User: A lone phenylalanine sits among the aliphatic and polar side chains on one face of a RelE/StbE family mRNA interferase, a type II toxin-antitoxin system toxin from Candidatus Nomurabacteria. That face is the site for a nanobody.

The target sequence is: MKIIPGKKFEKKVAKLPLVVQKALSSKLIIFVSNPFAVVLNNHQLHREKKQYRSINITADYRILYEQYDEDTVRLIDIDTHSNLY

The starting nanobody is: QVQLVESGGGSVQAGGSLRLSCAASGQTSSIKVMGWFRQAPGKEREGVAALLLSGGVEYYADSVKGRFTVSLDNAKNTVYLQMNSLKPEDTALYYCAAPNERPILLPLMRDADYWGQGTQVTVSA

Co-folded model of the target and the binder:
């Protein structure tokens, strides 16, 4: 799997609490092995955001990502559920 | 405790290719991620590409996607950066780097704990 972190995603990760950064690392390891693992709650978004998928990082934090091709994902955004949806 | 040594830099014309190598030695068992950064004169150092040493995950900056490929020879503790379709804007000093601590899986982010001395890549028009 190839991961392309977007500039927006990278800037936001740099400002996250360390505990969220650690959770991000743990969930990305799971994501690479099994993108649809139950713990990730991987699902497509609706309406104007239907090109994106969401995965859970913590109880509150989510990643938005885009499946660019069969083996490549773009990481678009990371934020709390309320700020992303 | 960890030494990183880059090689493979040089001068090439636009459209050409180069392959950089980074050999890791010392107490390498704690290193989980290795990556490449670059710094052009007058610019901030930026992440280029990285990989998880256990395999399966590669990270690329958007500016090099589809042109650069990172890979690992685990038997030699060596990471490679294959650079194809080089452009003048790829001209920079390229550094190999590794963070000492987890949980960082996004090595395109800032400061790693171990750095090589750098190898110059120059791409002429």
């Amino acid at each position: 799997m190839k991961i392309i972190p977007g500039k927006k995603f990278e800037k936001k990760v740099a400002k996250l609490p360390l505990v969220v950064q650690k959770a991000l690392s743990s969930k990305l390891i799971i994501f690479v092995s099994n993108p649809f693992a139950v713990v990730l709650n991987n699902h497509q978004l609706h309406r104007e955001k239907k090109q994106y998928r969401s995965i859970n990082i913590t109880a509150d934090y989510r990643i938005l990502y885009e499946q660019y091709d069969e083996d490549t994902v773009r990481l678009i955004d990371i934020d709390t559920h309320s700020n992303l949806y | 405790q960890v030494q990183l040594v880059e090689s493979g830099g040089g001068s090439v014309q636009a459209g050409g290719s180069l392959r950089l190598s980074c050999a890791a030695s010392g107490q390498t068992s704690s290193i989980k991620v290795m990556g490449w950064f670059r710094q052009a004169p007058g610019k901030e150092r930026e992440g280029v590409a990285a990989l998880l040493l256990s395999g399966g995950v590669e990270y690329y900056a958007d500016s090099v996607k589809g042109r650069f490929t990172v890979s690992l020879d685990n038997a030699k503790n060596t990471v490679y950066l294959q650079m194809n379709s080089l452009k003048p804007e790829d001209t920079a000093l390229y550094y190999c780097a590794a963070p000492n601590e987890r949980p960082i899986l996004l090595p395109l982010m800032r400061d790693a704990d171990y750095w090589g001395q750098g190898t110059q890549v120059t791409v002429s028009a």

How do they meet?

Model: All structures and binding effects here are computed, and none is measured. With each chain numbered sequentially, the nanobody's CDR2 and adjoining framework pair backbone to backbone with target Met1 and Ile3, while CDR3 lies toward the helices. Each mutant is compared with the parent sequence, the best design so far.

User: The nanobody's Met109, in CDR3, rests against target Ala14. Does changing methionine 109 to glutamate enhance affinity?

Model: No, predicted affinity is greatly diminished, and the mutant has no reliable pose. A carboxylate is probably costly beside a small nonpolar side chain, especially with target Glu10 nearby.

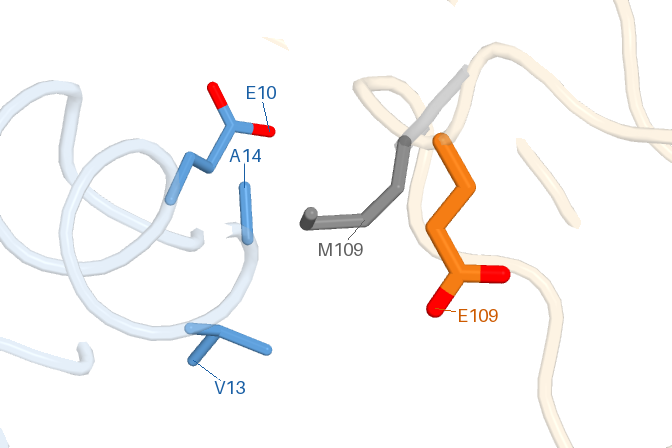
Methionine 109 to glutamate, overlaid on the parent pose near Glu10, Val13 and Ala14, with the old side chain gray, the new one orange and target residues blue. Dashes in these pictures mark polar contacts in a single prediction; the description keeps to bonds found in a majority of the models.

User: Pro103 in CDR3 only grazes target Gln21, Lys22 and Ser25. Does proline 103 to tryptophan make it bind better?

Model: No, it is predicted to bind far worse. No dependable pose emerges, perhaps because the indole is too bulky beside this helix.

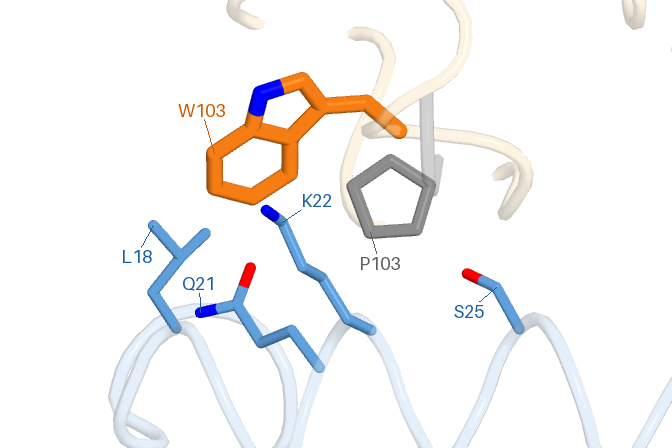
Proline 103 to tryptophan, with target Leu18, Gln21, Lys22 and Ser25.

User: Leu106 in CDR3 makes no consistent target contact. Does leucine 106 to lysine weaken or strengthen the grip?

Model: It weakens the predicted grip sharply, leaving the pose uncertain. The contacts do not explain this, though a charge may be unwelcome so near the target's hydrophobic Phe9, Leu24 and Leu28.

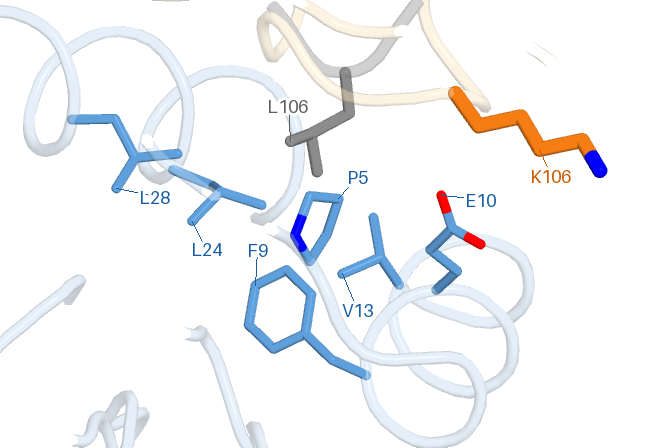
Leucine 106 to lysine, with target Phe9, Val13, Leu24 and Leu28.

User: Glu58 in CDR2 forms backbone hydrogen bonds with target Met1 and Ile3. Is affinity enhanced by glutamate 58 to threonine?

Model: No, computed affinity falls steeply, and the model cannot place the nanobody with confidence. Threonine can make the same backbone bonds, so those alone do not account for the loss.

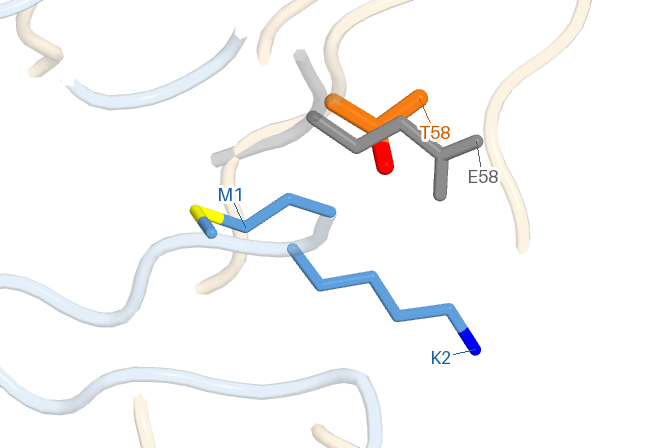
Glutamate 58 to threonine, with target Met1 and Lys2.

User: Gly56 hydrogen-bonds to the backbone of target Met1, Val57 touches target Ile3 and Val32, and Ile104 brushes target Ser25. Do glycine 56 to arginine, valine 57 to phenylalanine and isoleucine 104 to tyrosine together improve binding?

Model: No, predicted binding is worse, with no trustworthy pose. All three add bulk, so crowding is plausible, but none can be singled out.

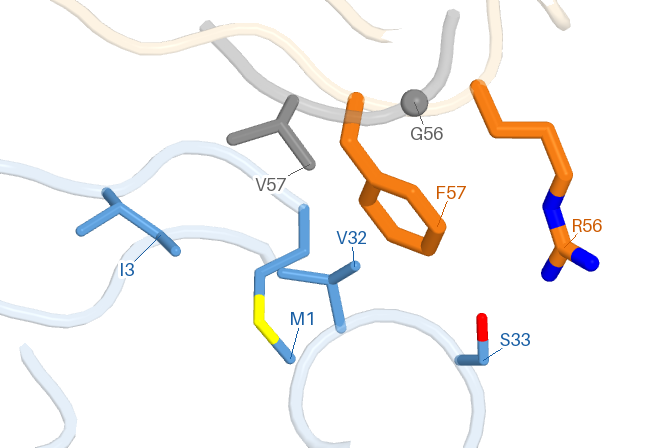
Glycine 56 to arginine and valine 57 to phenylalanine, with target Met1, Ile3 and Val32.

User: Back at Leu106, with no stable partner on the target, does leucine 106 to glutamate loosen or tighten the grip?

Model: It loosens the modelled grip greatly, and the pose is again unresolved. Since both charges fare badly, the position probably needs to stay nonpolar.

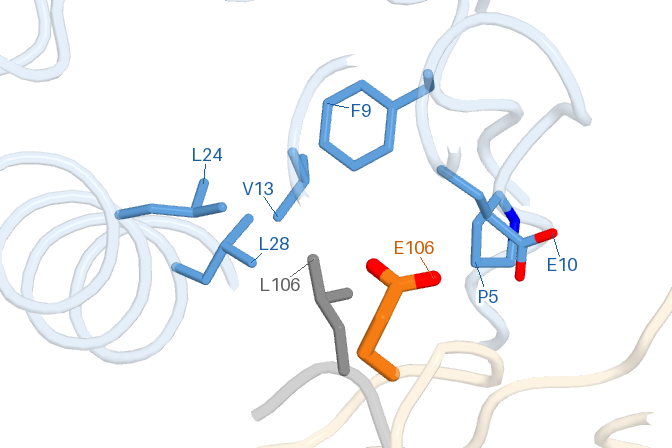
Leucine 106 to glutamate, overlaid on the parent pose near target Phe9, Leu24 and Leu28.

User: Val57 meets target Ile3 and Val32, while CDR3's Leu105 and Leu108 meet target Leu28 and Pro5, respectively. Does a mutant with valine 57 to methionine, leucine 105 to asparagine and leucine 108 to histidine show enhanced affinity?

Model: No, expected affinity is much diminished, and no convincing pose remains. Making both leucines polar may sacrifice hydrophobic contact, although the methionine could also contribute.

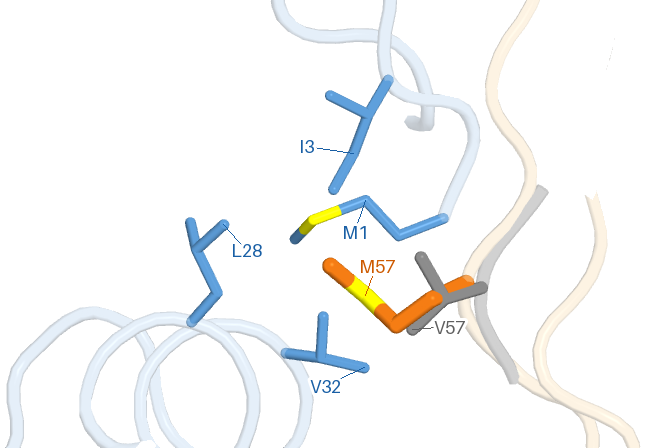
Valine 57 to methionine, overlaid on the parent pose near target Ile3, Leu28 and Val32.

User: What about Leu108 alone, which leans on target Pro5? Does leucine 108 to valine make it bind better?

Model: No, it is predicted to bind worse, and its placement is uncertain. Valine is still nonpolar, but its shorter, beta-branched shape may fit less well.

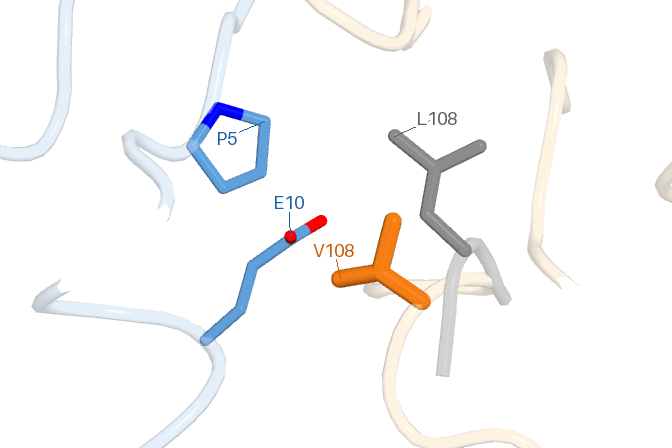
Leucine 108 to valine, with target Pro5 and Glu10.

User: Val57 in CDR2 sits against target Ile3 and Val32. Does valine 57 to alanine weaken or strengthen the grip?

Model: It strengthens the predicted grip, so this mutant becomes the parent sequence. Ala57 keeps Val32 and gives up Ile3. The nanobody's Gly56 loses its bond to target Met1, while its Leu105 gains a backbone hydrogen bond to target Ser25. A smaller side chain may let the loops settle more comfortably.

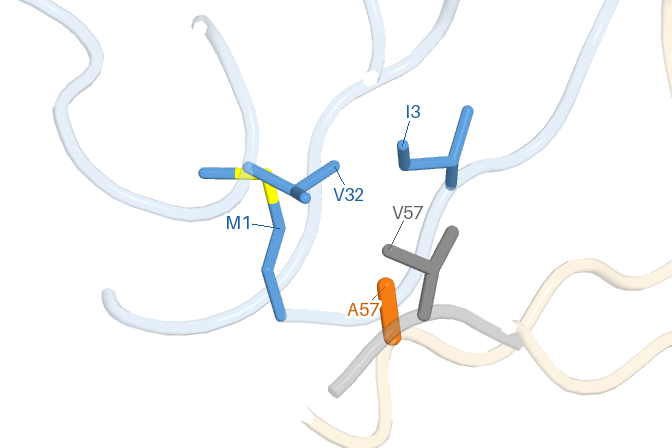
Valine 57 to alanine, with target Met1, Ile3 and Val32.

User: In this parent sequence, Pro103 skims target Ser25, Ile104 makes a backbone hydrogen bond to it, and Leu106 now contacts target Phe9, Val13, Leu24 and Leu28. Do proline 103 to asparagine, isoleucine 104 to leucine and leucine 106 to phenylalanine enhance affinity?

Model: Yes, predicted affinity is greatly enhanced, and all three join Ala57 in the parent sequence. The pose shifts: Asn103 rests on Ser25, Leu104 lightly touches target Ile3, Leu28, Ile29 and Val32, and Phe106 has no lasting contact.

The nanobody's Leu105 trades its Ser25 bond for contact with Phe9, its Arg102 reaches Ile29, and its Tyr59 moves from Ile3 to Pro5. The gain may come from reseating CDR3 on the hydrophobic face, but no single change can take the credit.

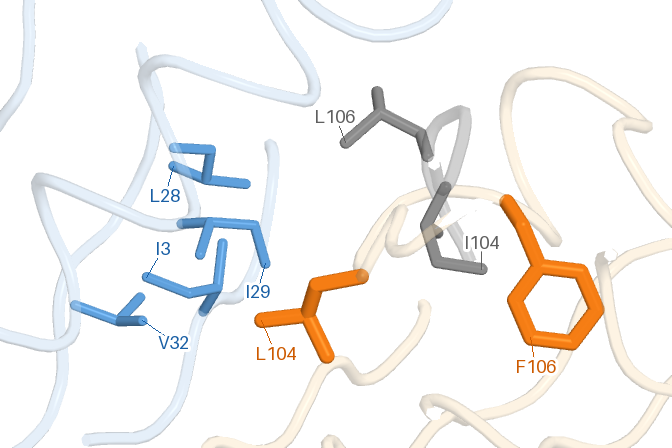
Isoleucine 104 to leucine and leucine 106 to phenylalanine, with the old binder overlaid on the new pose near target Ile3, Leu28, Ile29 and Val32.

User: Now Leu52 in CDR2 touches target Ile29, Leu105 covers target Phe9, Leu24 and Leu28, and Leu108 meets target Phe9, Glu10 and Val13. Does binding improve with leucine 52 to valine, leucine 105 to tyrosine and leucine 108 to tyrosine?

Model: No, computed binding is far worse, without a credible pose. The tyrosines may overfill the space around Phe9, or the valine may fall short of Ile29; this mutant cannot separate those effects.

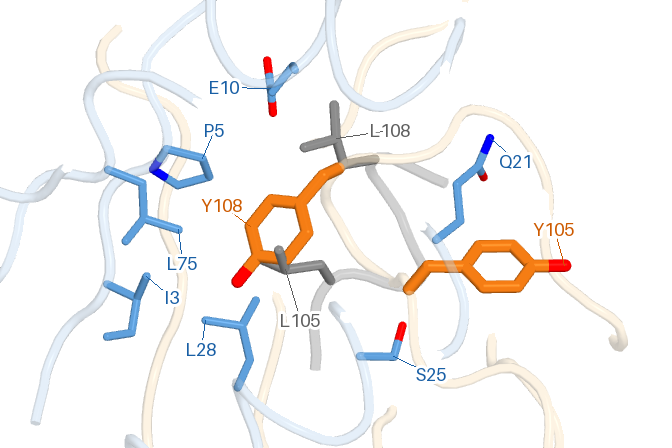
Leucines 105 and 108 to tyrosine, with target Pro5, Glu10, Ser25 and Leu28.

User: Glu58 pairs with target Met1 and Ile3 and lies against Lys2, Tyr59 touches target Pro5, and Leu108 meets target Phe9, Glu10 and Val13. Do glutamate 58 to arginine, tyrosine 59 to tryptophan and leucine 108 to isoleucine weaken or strengthen the grip?

Model: They weaken the predicted grip greatly. Arg58 keeps the backbone bonds but leaves Lys2, Trp59 adds target Ile3, Leu28 and Leu75, and Ile108 swaps Val13 for Pro5. The nanobody's Leu52, Asn103 and Leu105 lose Ile29, Ser25 and Phe9, respectively. The new contacts, including some by the nanobody's Gly56 and Lys65, apparently do not repay those losses.

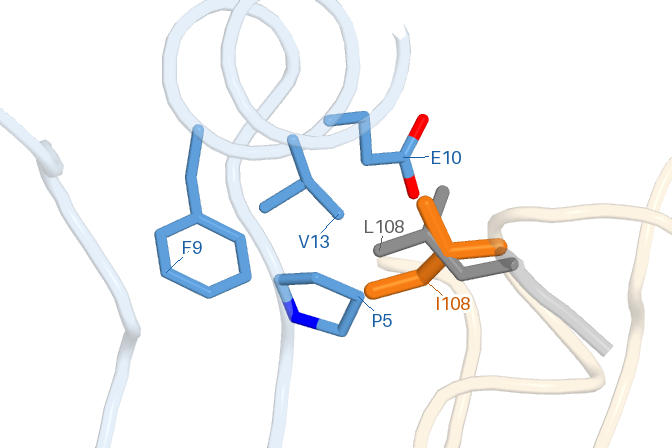
Leucine 108 to isoleucine, with target Pro5, Phe9, Glu10 and Val13.

User: Leu105 nestles among target Phe9, Leu24 and Leu28. Does leucine 105 to glutamate enhance affinity?

Model: No, modelled affinity is severely diminished, and no firm pose is found. Burying a carboxylate there would probably strip away its water without supplying a polar partner.

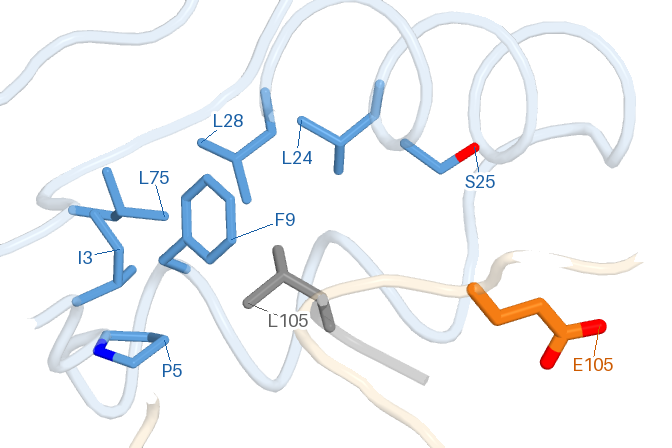
Leucine 105 to glutamate, overlaid on the parent pose near target Phe9, Leu24 and Leu28.

User: Asn103 lies against target Ser25. Does asparagine 103 to tyrosine give better binding?

Model: No, predicted binding is much worse. The pose shifts, and Tyr103 only brushes target Leu18, Gln21 and Ser25. The nanobody's Leu52 and Arg102 both lose Ile29, and its Tyr59 slips from Pro5 back to Ile3. As with tryptophan, a large ring here seems to displace the loop.

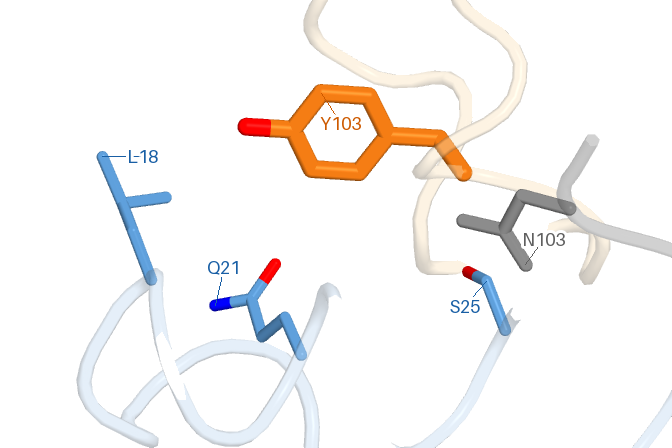
Asparagine 103 to tyrosine, with the old binder overlaid on the new pose near target Leu18, Gln21 and Ser25.

User: Arg102 in CDR3 rests on target Ile29. Does arginine 102 to leucine loosen or tighten the grip?

Model: It loosens the expected grip a great deal. Leu102 still touches Ile29, but the nanobody's Asn103 loses Ser25, and its Met109 loses Val13 and Leu24. Arginine may therefore help hold CDR3 in shape, which a hydrophobic match to Ile29 does not replace.

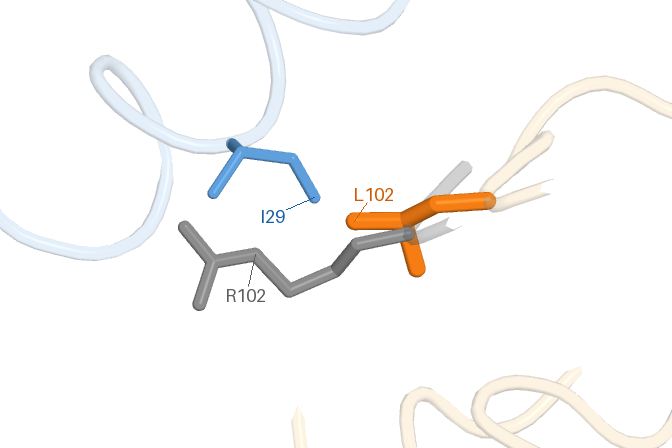
Arginine 102 to leucine, with target Ile29.

User: Glu58 has its backbone bonds to target Met1 and Ile3 and its contact with Lys2. Is affinity enhanced by glutamate 58 to leucine?

Model: No, predicted affinity drops sharply, and the pose becomes unreliable. Leucine, threonine and arginine all remove a negative charge beside Lys2, which suggests that electrostatics matter, although no salt bridge is modelled there.

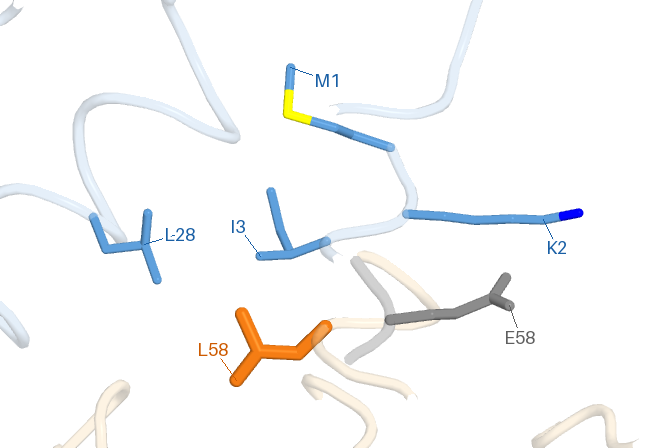
Glutamate 58 to leucine, overlaid on the parent pose near target Met1, Lys2 and Ile3.

User: Leu104 makes only glancing contact with target Ile3, Leu28, Ile29 and Val32. Does leucine 104 to valine make it bind better?

Model: No, it is predicted to bind far worse. Val104 grazes only Ile3, and the neighboring Leu105 loses target Leu24. Leucine's reach and shape probably help seat the loop, light as its contacts are.

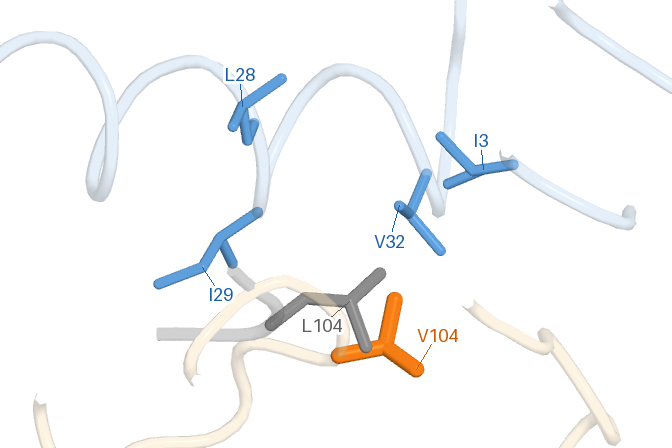
Leucine 104 to valine, with target Ile3, Leu28, Ile29 and Val32.

User: Leu52 sits against target Ile29. Does leucine 52 to tyrosine weaken or strengthen the grip?

Model: It weakens the computed grip greatly. Tyr52 hardly reaches Ile29, and the nanobody's Asn103 loses Ser25. An unfavorable approach between its Lys65 and target Arg74 disappears, yet that does not compensate. The ring probably fits less snugly than leucine.

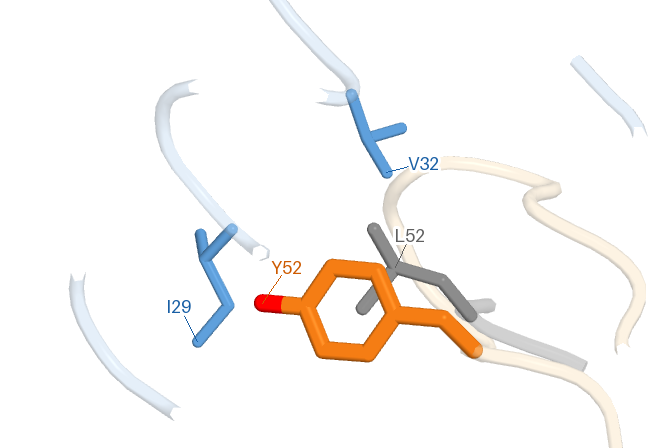
Leucine 52 to tyrosine, with target Ile29 and Val32.

User: Which design comes out best, and what does this target want?

Model: The best carries valine 57 to alanine, proline 103 to asparagine, isoleucine 104 to leucine and leucine 106 to phenylalanine. It is predicted to bind far better than the start, with a confidently modelled interface.

Its sequence is: QVQLVESGGGSVQAGGSLRLSCAASGQTSSIKVMGWFRQAPGKEREGVAALLLSGGAEYYADSVKGRFTVSLDNAKNTVYLQMNSLKPEDTALYYCAAPNERNLLFPLMRDADYWGQGTQVTVSA

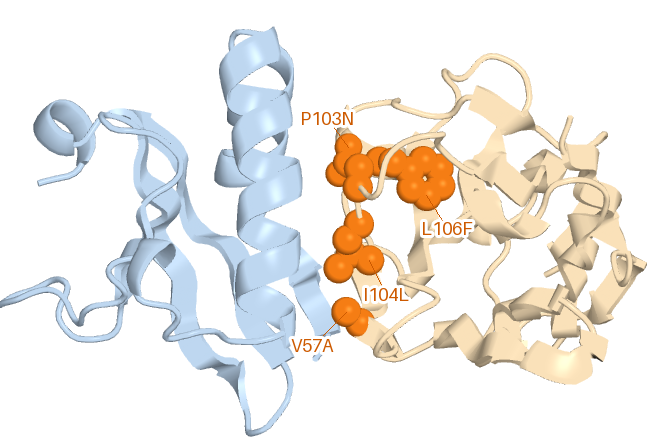
The whole final complex, with the target pale blue, the binder pale orange and side chains that differ from the start as orange spheres.

The predictions favor a paired strand beside a closely fitted hydrophobic patch. The nanobody's Glu58 and Tyr60 bond to the backbone at target Met1 and Ile3, with glutamate preferred beside Lys2, and its Asp62 forms a salt bridge with target Arg74. On the helices, the nanobody's Leu105, Leu108 and Met109 supply aliphatic cover for Phe9, Val13, Leu24 and Leu28, while its Leu52 and Arg102 meet Ile29.

Elsewhere on the nanobody, the predictions favor a small residue at 57, a compact one at 103, leucine at 104 and a nonpolar one at 106. They disfavor charges at 105, 106 and 109, large rings at 52 and 103, shortening the leucines at 104 and 108, and trading Glu58 or Arg102 for leucine.